Q: The target is ADP-ribosylation/crystallin J1, a bacterial protein, with this sequence: MTAIRPKTTVLYRPIGRKELDLIAESGFLAFPPRLPGQPIFYPVLNESYATQIARDWNTNDAASGFVGFVTRFRVRSAFLARYEVKTVGGSAHQEYWIPAEDLDEFNQNLDGPIEVIAEFLPRGRSA

The starting nanobody, numbered sequentially along its chain, is: EVQLVESGGGVVQPGGSLRLSCVASRITYDLTTMAWYRQTPGNQRDWLATILGRSYKAYADSVKGRFTVSRDNAKNTVYLQMNSLRPEDTALYYCRDVRDDYWGQGTLVTVSS

A: All structures and outcomes here are computed rather than measured, with each mutation's effect inferred from a predicted complex.

Q: The first round is Thr50→Ile/Tyr56→Trp, in the binder's CDR2. Thr50 rests on the target's Phe28, while Tyr56 lies against Arg17, Leu20 and Phe69 and hydrogen-bonds to Asp21. True or false: this variant and the reference, our best design so far, are predicted to bind about equally?

A: False; predicted binding is far worse, with no reliable pose. Tryptophan lacks the hydroxyl that probably holds Asp21, but either mutation could be responsible.

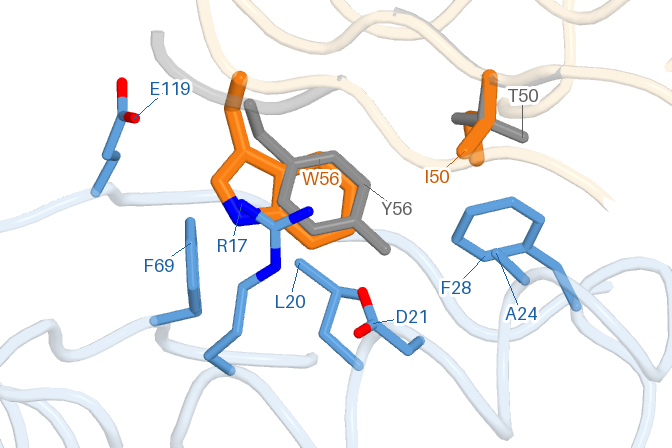
Thr50→Ile/Tyr56→Trp is laid onto the earlier pose near target Asp21 and Phe28, with old side chains gray, new ones orange and target residues blue. Here and below, any dashes link polar atoms that lie close in one sampled model; a bond that most other predictions lack is treated as absent in the text.

Q: Arg99, in the binder's CDR3, leans on the target's Glu115. In the model, does Arg99→Ser tighten or loosen the complex?

A: It loosens it. Serine only grazes Glu115, so it probably offers too little surface there.

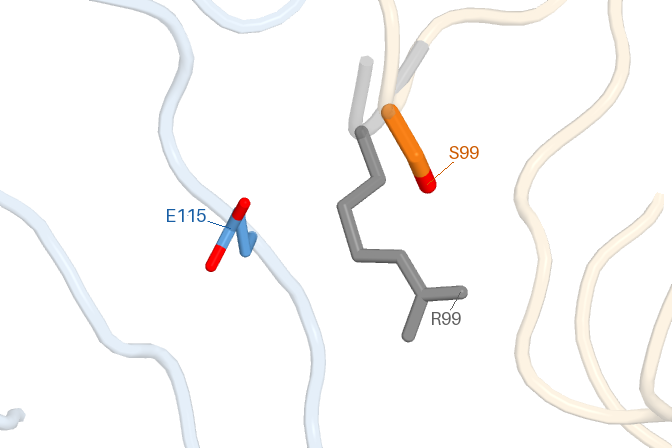
Arg99→Ser is shown beside target Glu115.

Q: Next is Ser55→Tyr/Ala58→Trp/Arg96→Phe. Ser55 hydrogen-bonds to the target's Glu119, Ala58 skims Arg17 and Asp21, and Arg96 bonds to the backbone of Gly27. Does this variant retain less predicted affinity than the reference?

A: Yes, far less, and the model cannot place it confidently. Three new aromatic side chains may crowd the interface while costing hydrogen bonds, though their effects cannot be separated.

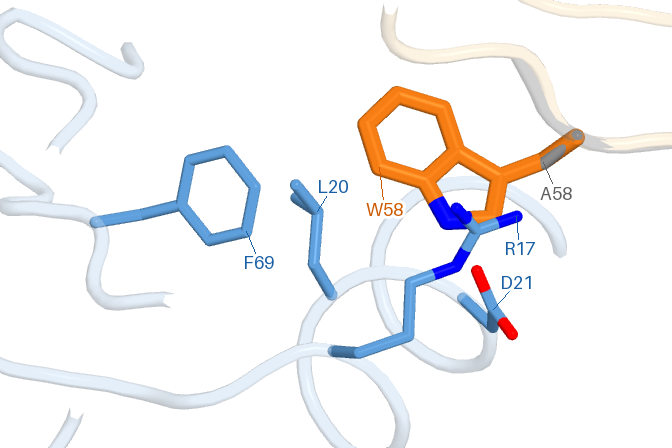
Ala58→Trp is laid onto the earlier pose near target Arg17 and Asp21.

Q: Does Ala58→Asp, at that same light contact with the target's Arg17 and Asp21, strengthen or weaken the modelled complex?

A: It weakens it greatly, leaving no dependable pose. Aspartate might repel Asp21, or there may be little room for anything larger than alanine.

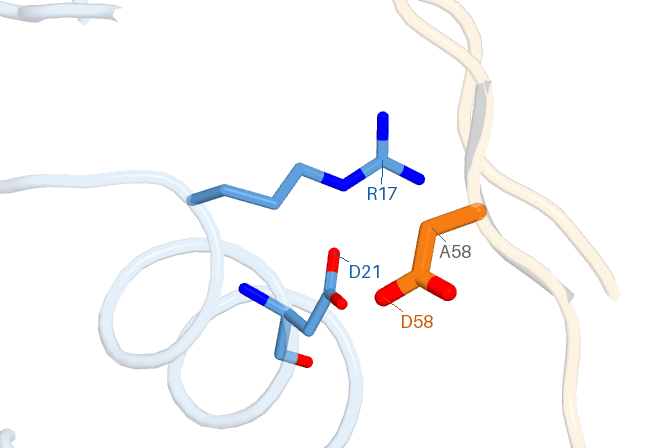
Ala58→Asp is laid onto the earlier pose beside target Arg17 and Asp21.

Q: The binder's Leu52, in CDR2, nestles against the target's Phe69 and Val116. If we introduce Leu52→Phe, should we expect improvement?

A: No, expect a steep decline, with no convincing complex. The patch is hydrophobic, but a rigid ring may fit it less well than branched leucine.

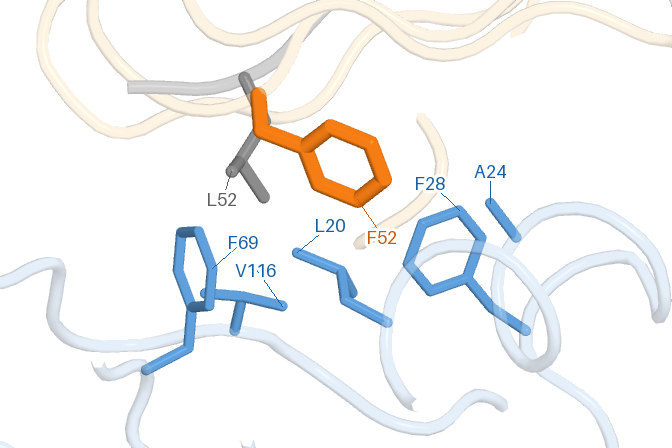
Leu52→Phe is laid onto the earlier pose near target Phe69 and Val116.

Q: Is it true that Leu52→Trp, facing the same two target residues, leaves predicted binding unaffected?

A: No, it drops sharply, and the pose is again uncertain. Two aromatic replacements now suggest that shape matters here as well as hydrophobicity.

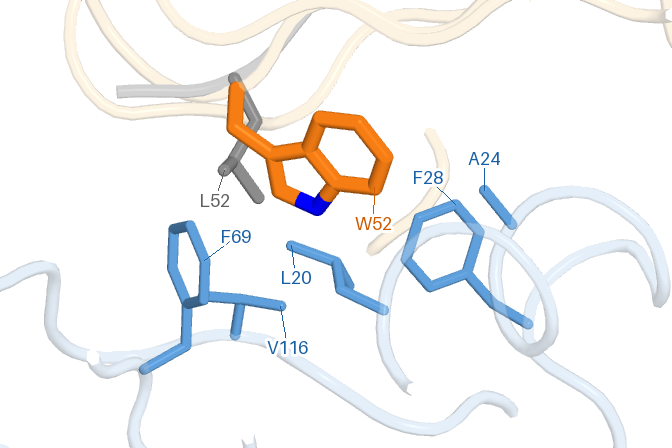
Leu52→Trp is laid onto the earlier pose near target Phe28, Phe69 and Val116.

Q: The binder's Arg54 hydrogen-bonds through its backbone to the target's Glu119. True or false: the Arg54→Ser variant and the reference bind about equally in the model?

A: False; the variant is predicted to bind far worse and has no trustworthy pose. Serine could make the same backbone bond, so the contacts do not explain this.

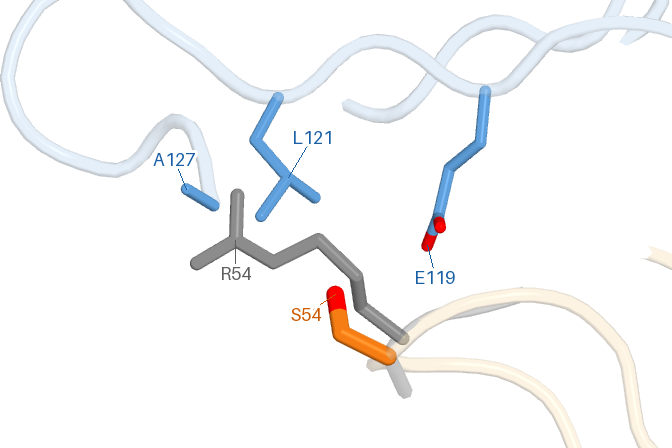
Arg54→Ser is shown near target Glu119, Leu121 and Ala127.

Q: Does Ser55→Tyr alone, replacing the serine bonded to the target's Glu119, tighten or loosen the computed complex?

A: It loosens it. Tyrosine reaches the target's Leu121 and Ala127, but the Glu119 bond disappears and the binder's Leu52 leaves Phe69. The new packing apparently cannot repay those losses.

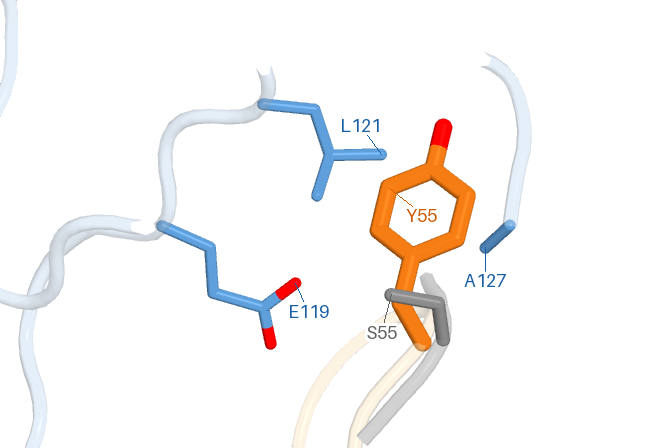
Ser55→Tyr is shown with target Glu119, Leu121 and Ala127.

Q: Consider Tyr56→Asn/Arg99→Asn. Tyr56 covers the target's Arg17, Leu20 and Phe69 and bonds to Asp21, while Arg99 touches Glu115. Is less predicted affinity retained?

A: Yes, much less, with no settled pose. Asparagine can hydrogen-bond but probably lacks the reach and packing surface of either original. Neither mutation is tested alone.

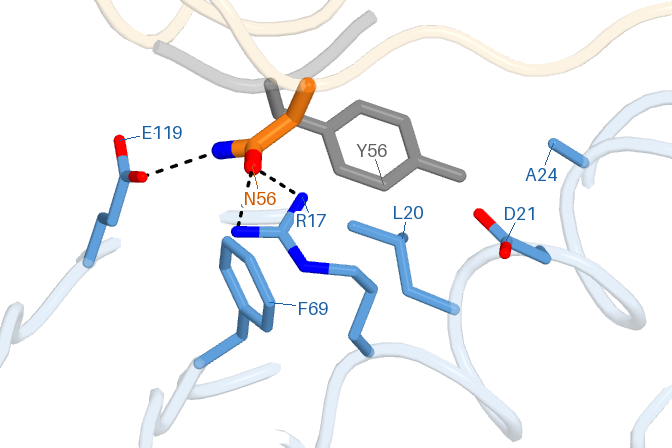
Tyr56→Asn is shown near target Arg17, Leu20, Asp21 and Phe69.

Q: Does Tyr56→Arg, at that same site beside the target's Asp21, strengthen or weaken the predicted complex?

A: It weakens it severely, and no reliable pose emerges. Arginine could pair with Asp21, but it brings positive charge near Arg17 and gives up the ring against Leu20 and Phe69. Tyrosine's combination of ring and hydroxyl seems hard to replace.

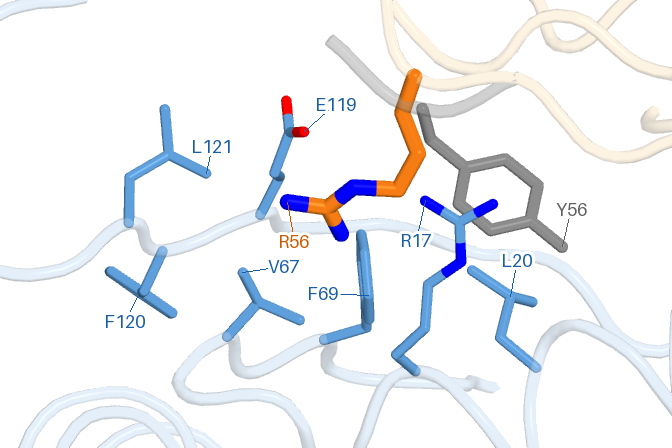
Tyr56→Arg is laid onto the earlier pose near target Arg17, Leu20 and Phe69.

Q: If we introduce Arg99→Val, where the binder meets the target's Glu115, should we expect improvement?

A: Yes, improvement is expected, and this becomes the reference. Valine keeps the Glu115 contact, while the binder's Leu52 trades Phe69 for Phe28. Taken with the serine result, this suggests that position 99 needs packing more than positive charge. Branched valine may also steady the loop.

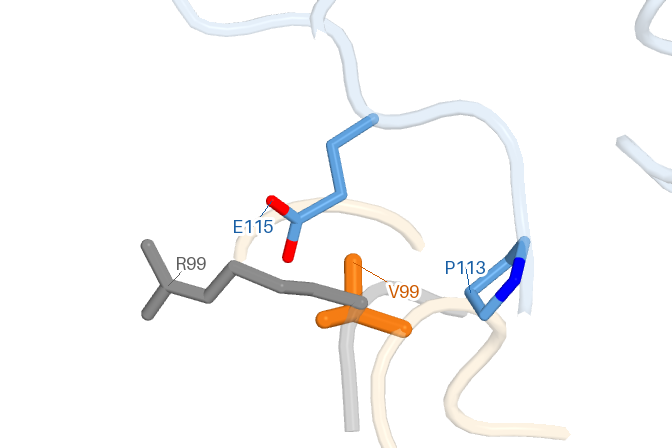
Arg99→Val is shown with target Pro113 and Glu115.

Q: Gly53 just brushes the target's Glu119, and Arg54 makes a backbone bond to it. Is it true that Gly53→Lys/Arg54→Gly leaves predicted binding unaffected?

A: No, it rises, and both mutations join Val99 in the reference. Each new residue only grazes Glu119, but the binder's Thr50 gains Ala24, and Leu52 returns from Phe28 to Phe69. Moving the flexible glycine may reseat the loop, though neither mutation can be credited alone.

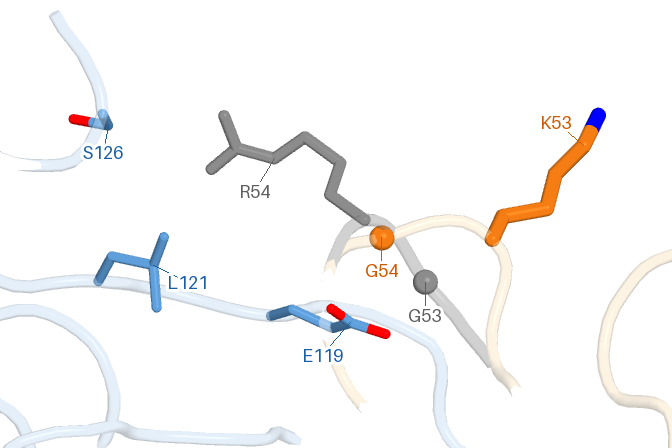
Gly53→Lys/Arg54→Gly is shown near target Glu119, Leu121 and Ser126.

Q: Leu52 now sits against the target's Phe69, Val116 and Glu119, with Gly54 skimming Glu119. True or false: Leu52→Asn/Gly54→His is predicted to bind about as well as the reference?

A: False; predicted binding is far worse, without a credible pose. Polar asparagine probably suits that hydrophobic patch poorly, although histidine may share the blame.

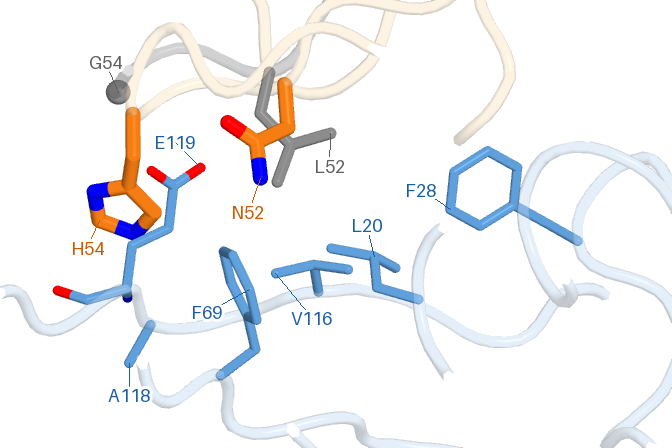
Leu52→Asn/Gly54→His is laid onto the earlier pose near target Phe69, Val116 and Glu119.

Q: Gly54 makes only that faint contact with the target's Glu119, and Lys57 bonds through its backbone to Arg17. In the model, does Gly54→Tyr/Lys57→Tyr tighten or loosen the complex?

A: It loosens it markedly. Yet Tyr57 keeps the bond to Arg17, Tyr54 lies against Glu119, and both Tyr54 and Lys53 form backbone bonds to that glutamate. The contacts do not account for the decline, so added contacts alone are a poor guide.

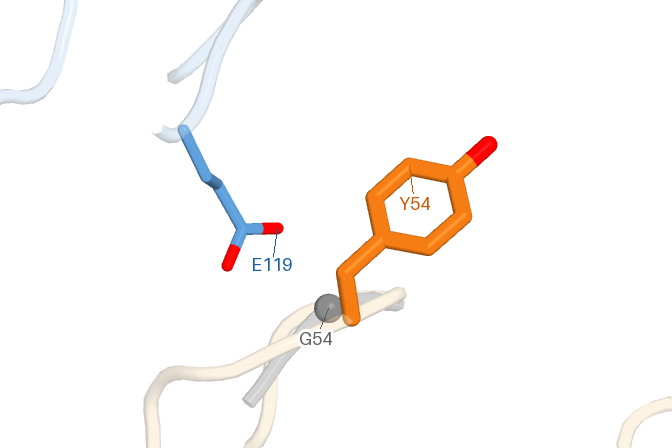
Gly54→Tyr is shown beside target Glu119.

Q: Take Thr33→Met/Gly54→Ser/Asp100→Glu. Thr33, in CDR1, touches the target's Phe28, Gly54 grazes Glu119, and Asp100, in CDR3, has no consistent target contact. Does this variant retain less predicted affinity than the reference?

A: No, it holds more, and all three mutations are carried forward. Met33 spans the target's Phe28, Glu115 and Val116, Ser54 bonds to Glu119 through backbone and side chain, and Glu100 still has no steady partner. The pose shifts: the binder's Thr32 gains Ile117, Thr50 leaves Ala24, and framework Trp47 moves from Ala24 and Glu25 to Gly27 and Phe28.

Methionine's longer reach and serine's bonds are plausible contributors, but neither is isolated. Ser54 fared badly in the starting design, so its value seems to depend on the rest of the binder.

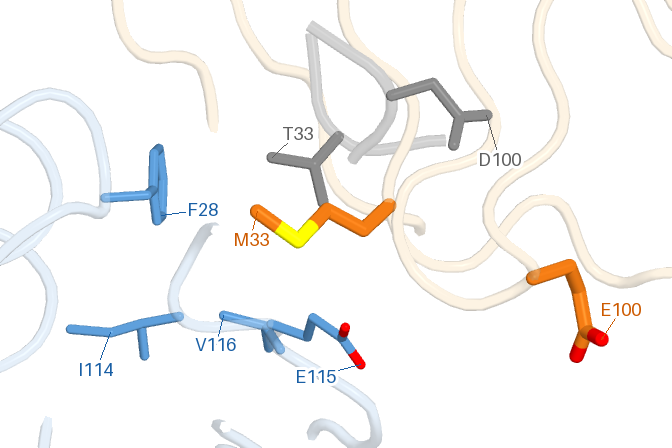
Thr33→Met/Asp100→Glu is shown with target Phe28, Glu115 and Val116.

Q: Thr32 rests on the target's Ile117, and Ser54 hydrogen-bonds to Glu119. Does Thr32→Val/Ser54→Asp strengthen or weaken the modelled complex?

A: It weakens it, so the reference stays. Val32 keeps Ile117, while Asp54 keeps the backbone bond and reaches Leu121 and Ala127. The binder's Leu52 picks up Phe69 and Tyr56 loses Ala24. The likeliest cause is that aspartate replaces serine's side-chain bond with a negative charge close to Glu119, though valine may contribute.

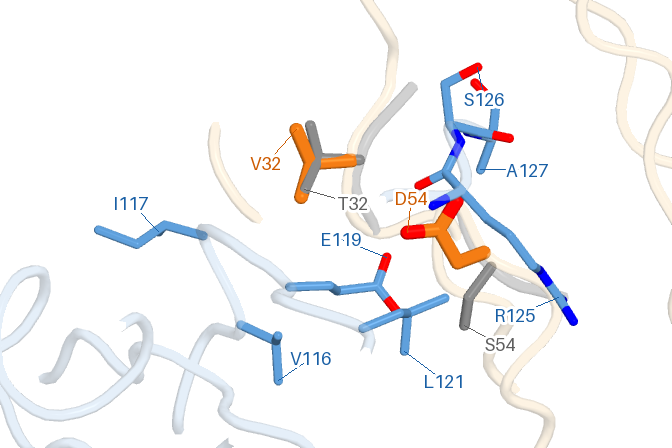
Thr32→Val/Ser54→Asp is shown with target Ile117, Glu119, Leu121 and Ala127.

Q: Which design is best overall?

A: The one carrying Thr33→Met/Gly53→Lys/Arg54→Ser/Arg99→Val/Asp100→Glu relative to the start. It is predicted to bind far better than the starting nanobody, with a confidently modelled interface.

Its sequence is: EVQLVESGGGVVQPGGSLRLSCVASRITYDLTMMAWYRQTPGNQRDWLATILKSSYKAYADSVKGRFTVSRDNAKNTVYLQMNSLRPEDTALYYCRDVVEDYWGQGTLVTVSS

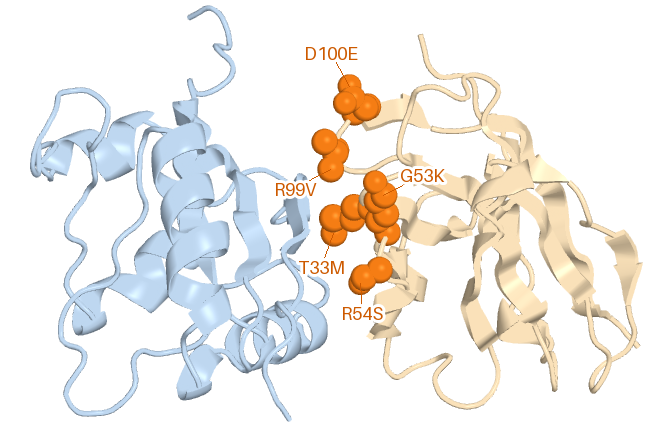
The whole final complex has the target in pale blue, the binder in pale orange and the side chains that differ from the start as orange spheres.

Q: What does this target want from a binder?

A: The predictions favor hydrophobic packing flanked by well-placed hydrogen bonds. The binder's Met33, Trp47, Thr50 and Ala58 gather around the target's Phe28, with Met33 and Leu52 also covering Val116. Tyr56 lays its ring against Arg17, Leu20 and Ala24 and bonds to Asp21.

At the target's Glu119, the predictions favor backbone bonds from Lys53 and Ser54, with a small hydroxyl side chain at 54 in this setting. In CDR3, compact, nonpolar Val99 bonds through its backbone to Arg72 and joins Thr32 on Ile117, while Arg96 and Val98 rest on Pro113.

The predictions argue against aromatic rings at binder position 52, arginine at 56, tyrosine at 55, aspartate at 58 and serine at 99. Less certainly, because the mutations come in pairs, they also disfavor a polar side chain at 52, tryptophan or asparagine at 56, and a ring or negative charge at 54 beside the target's Glu119.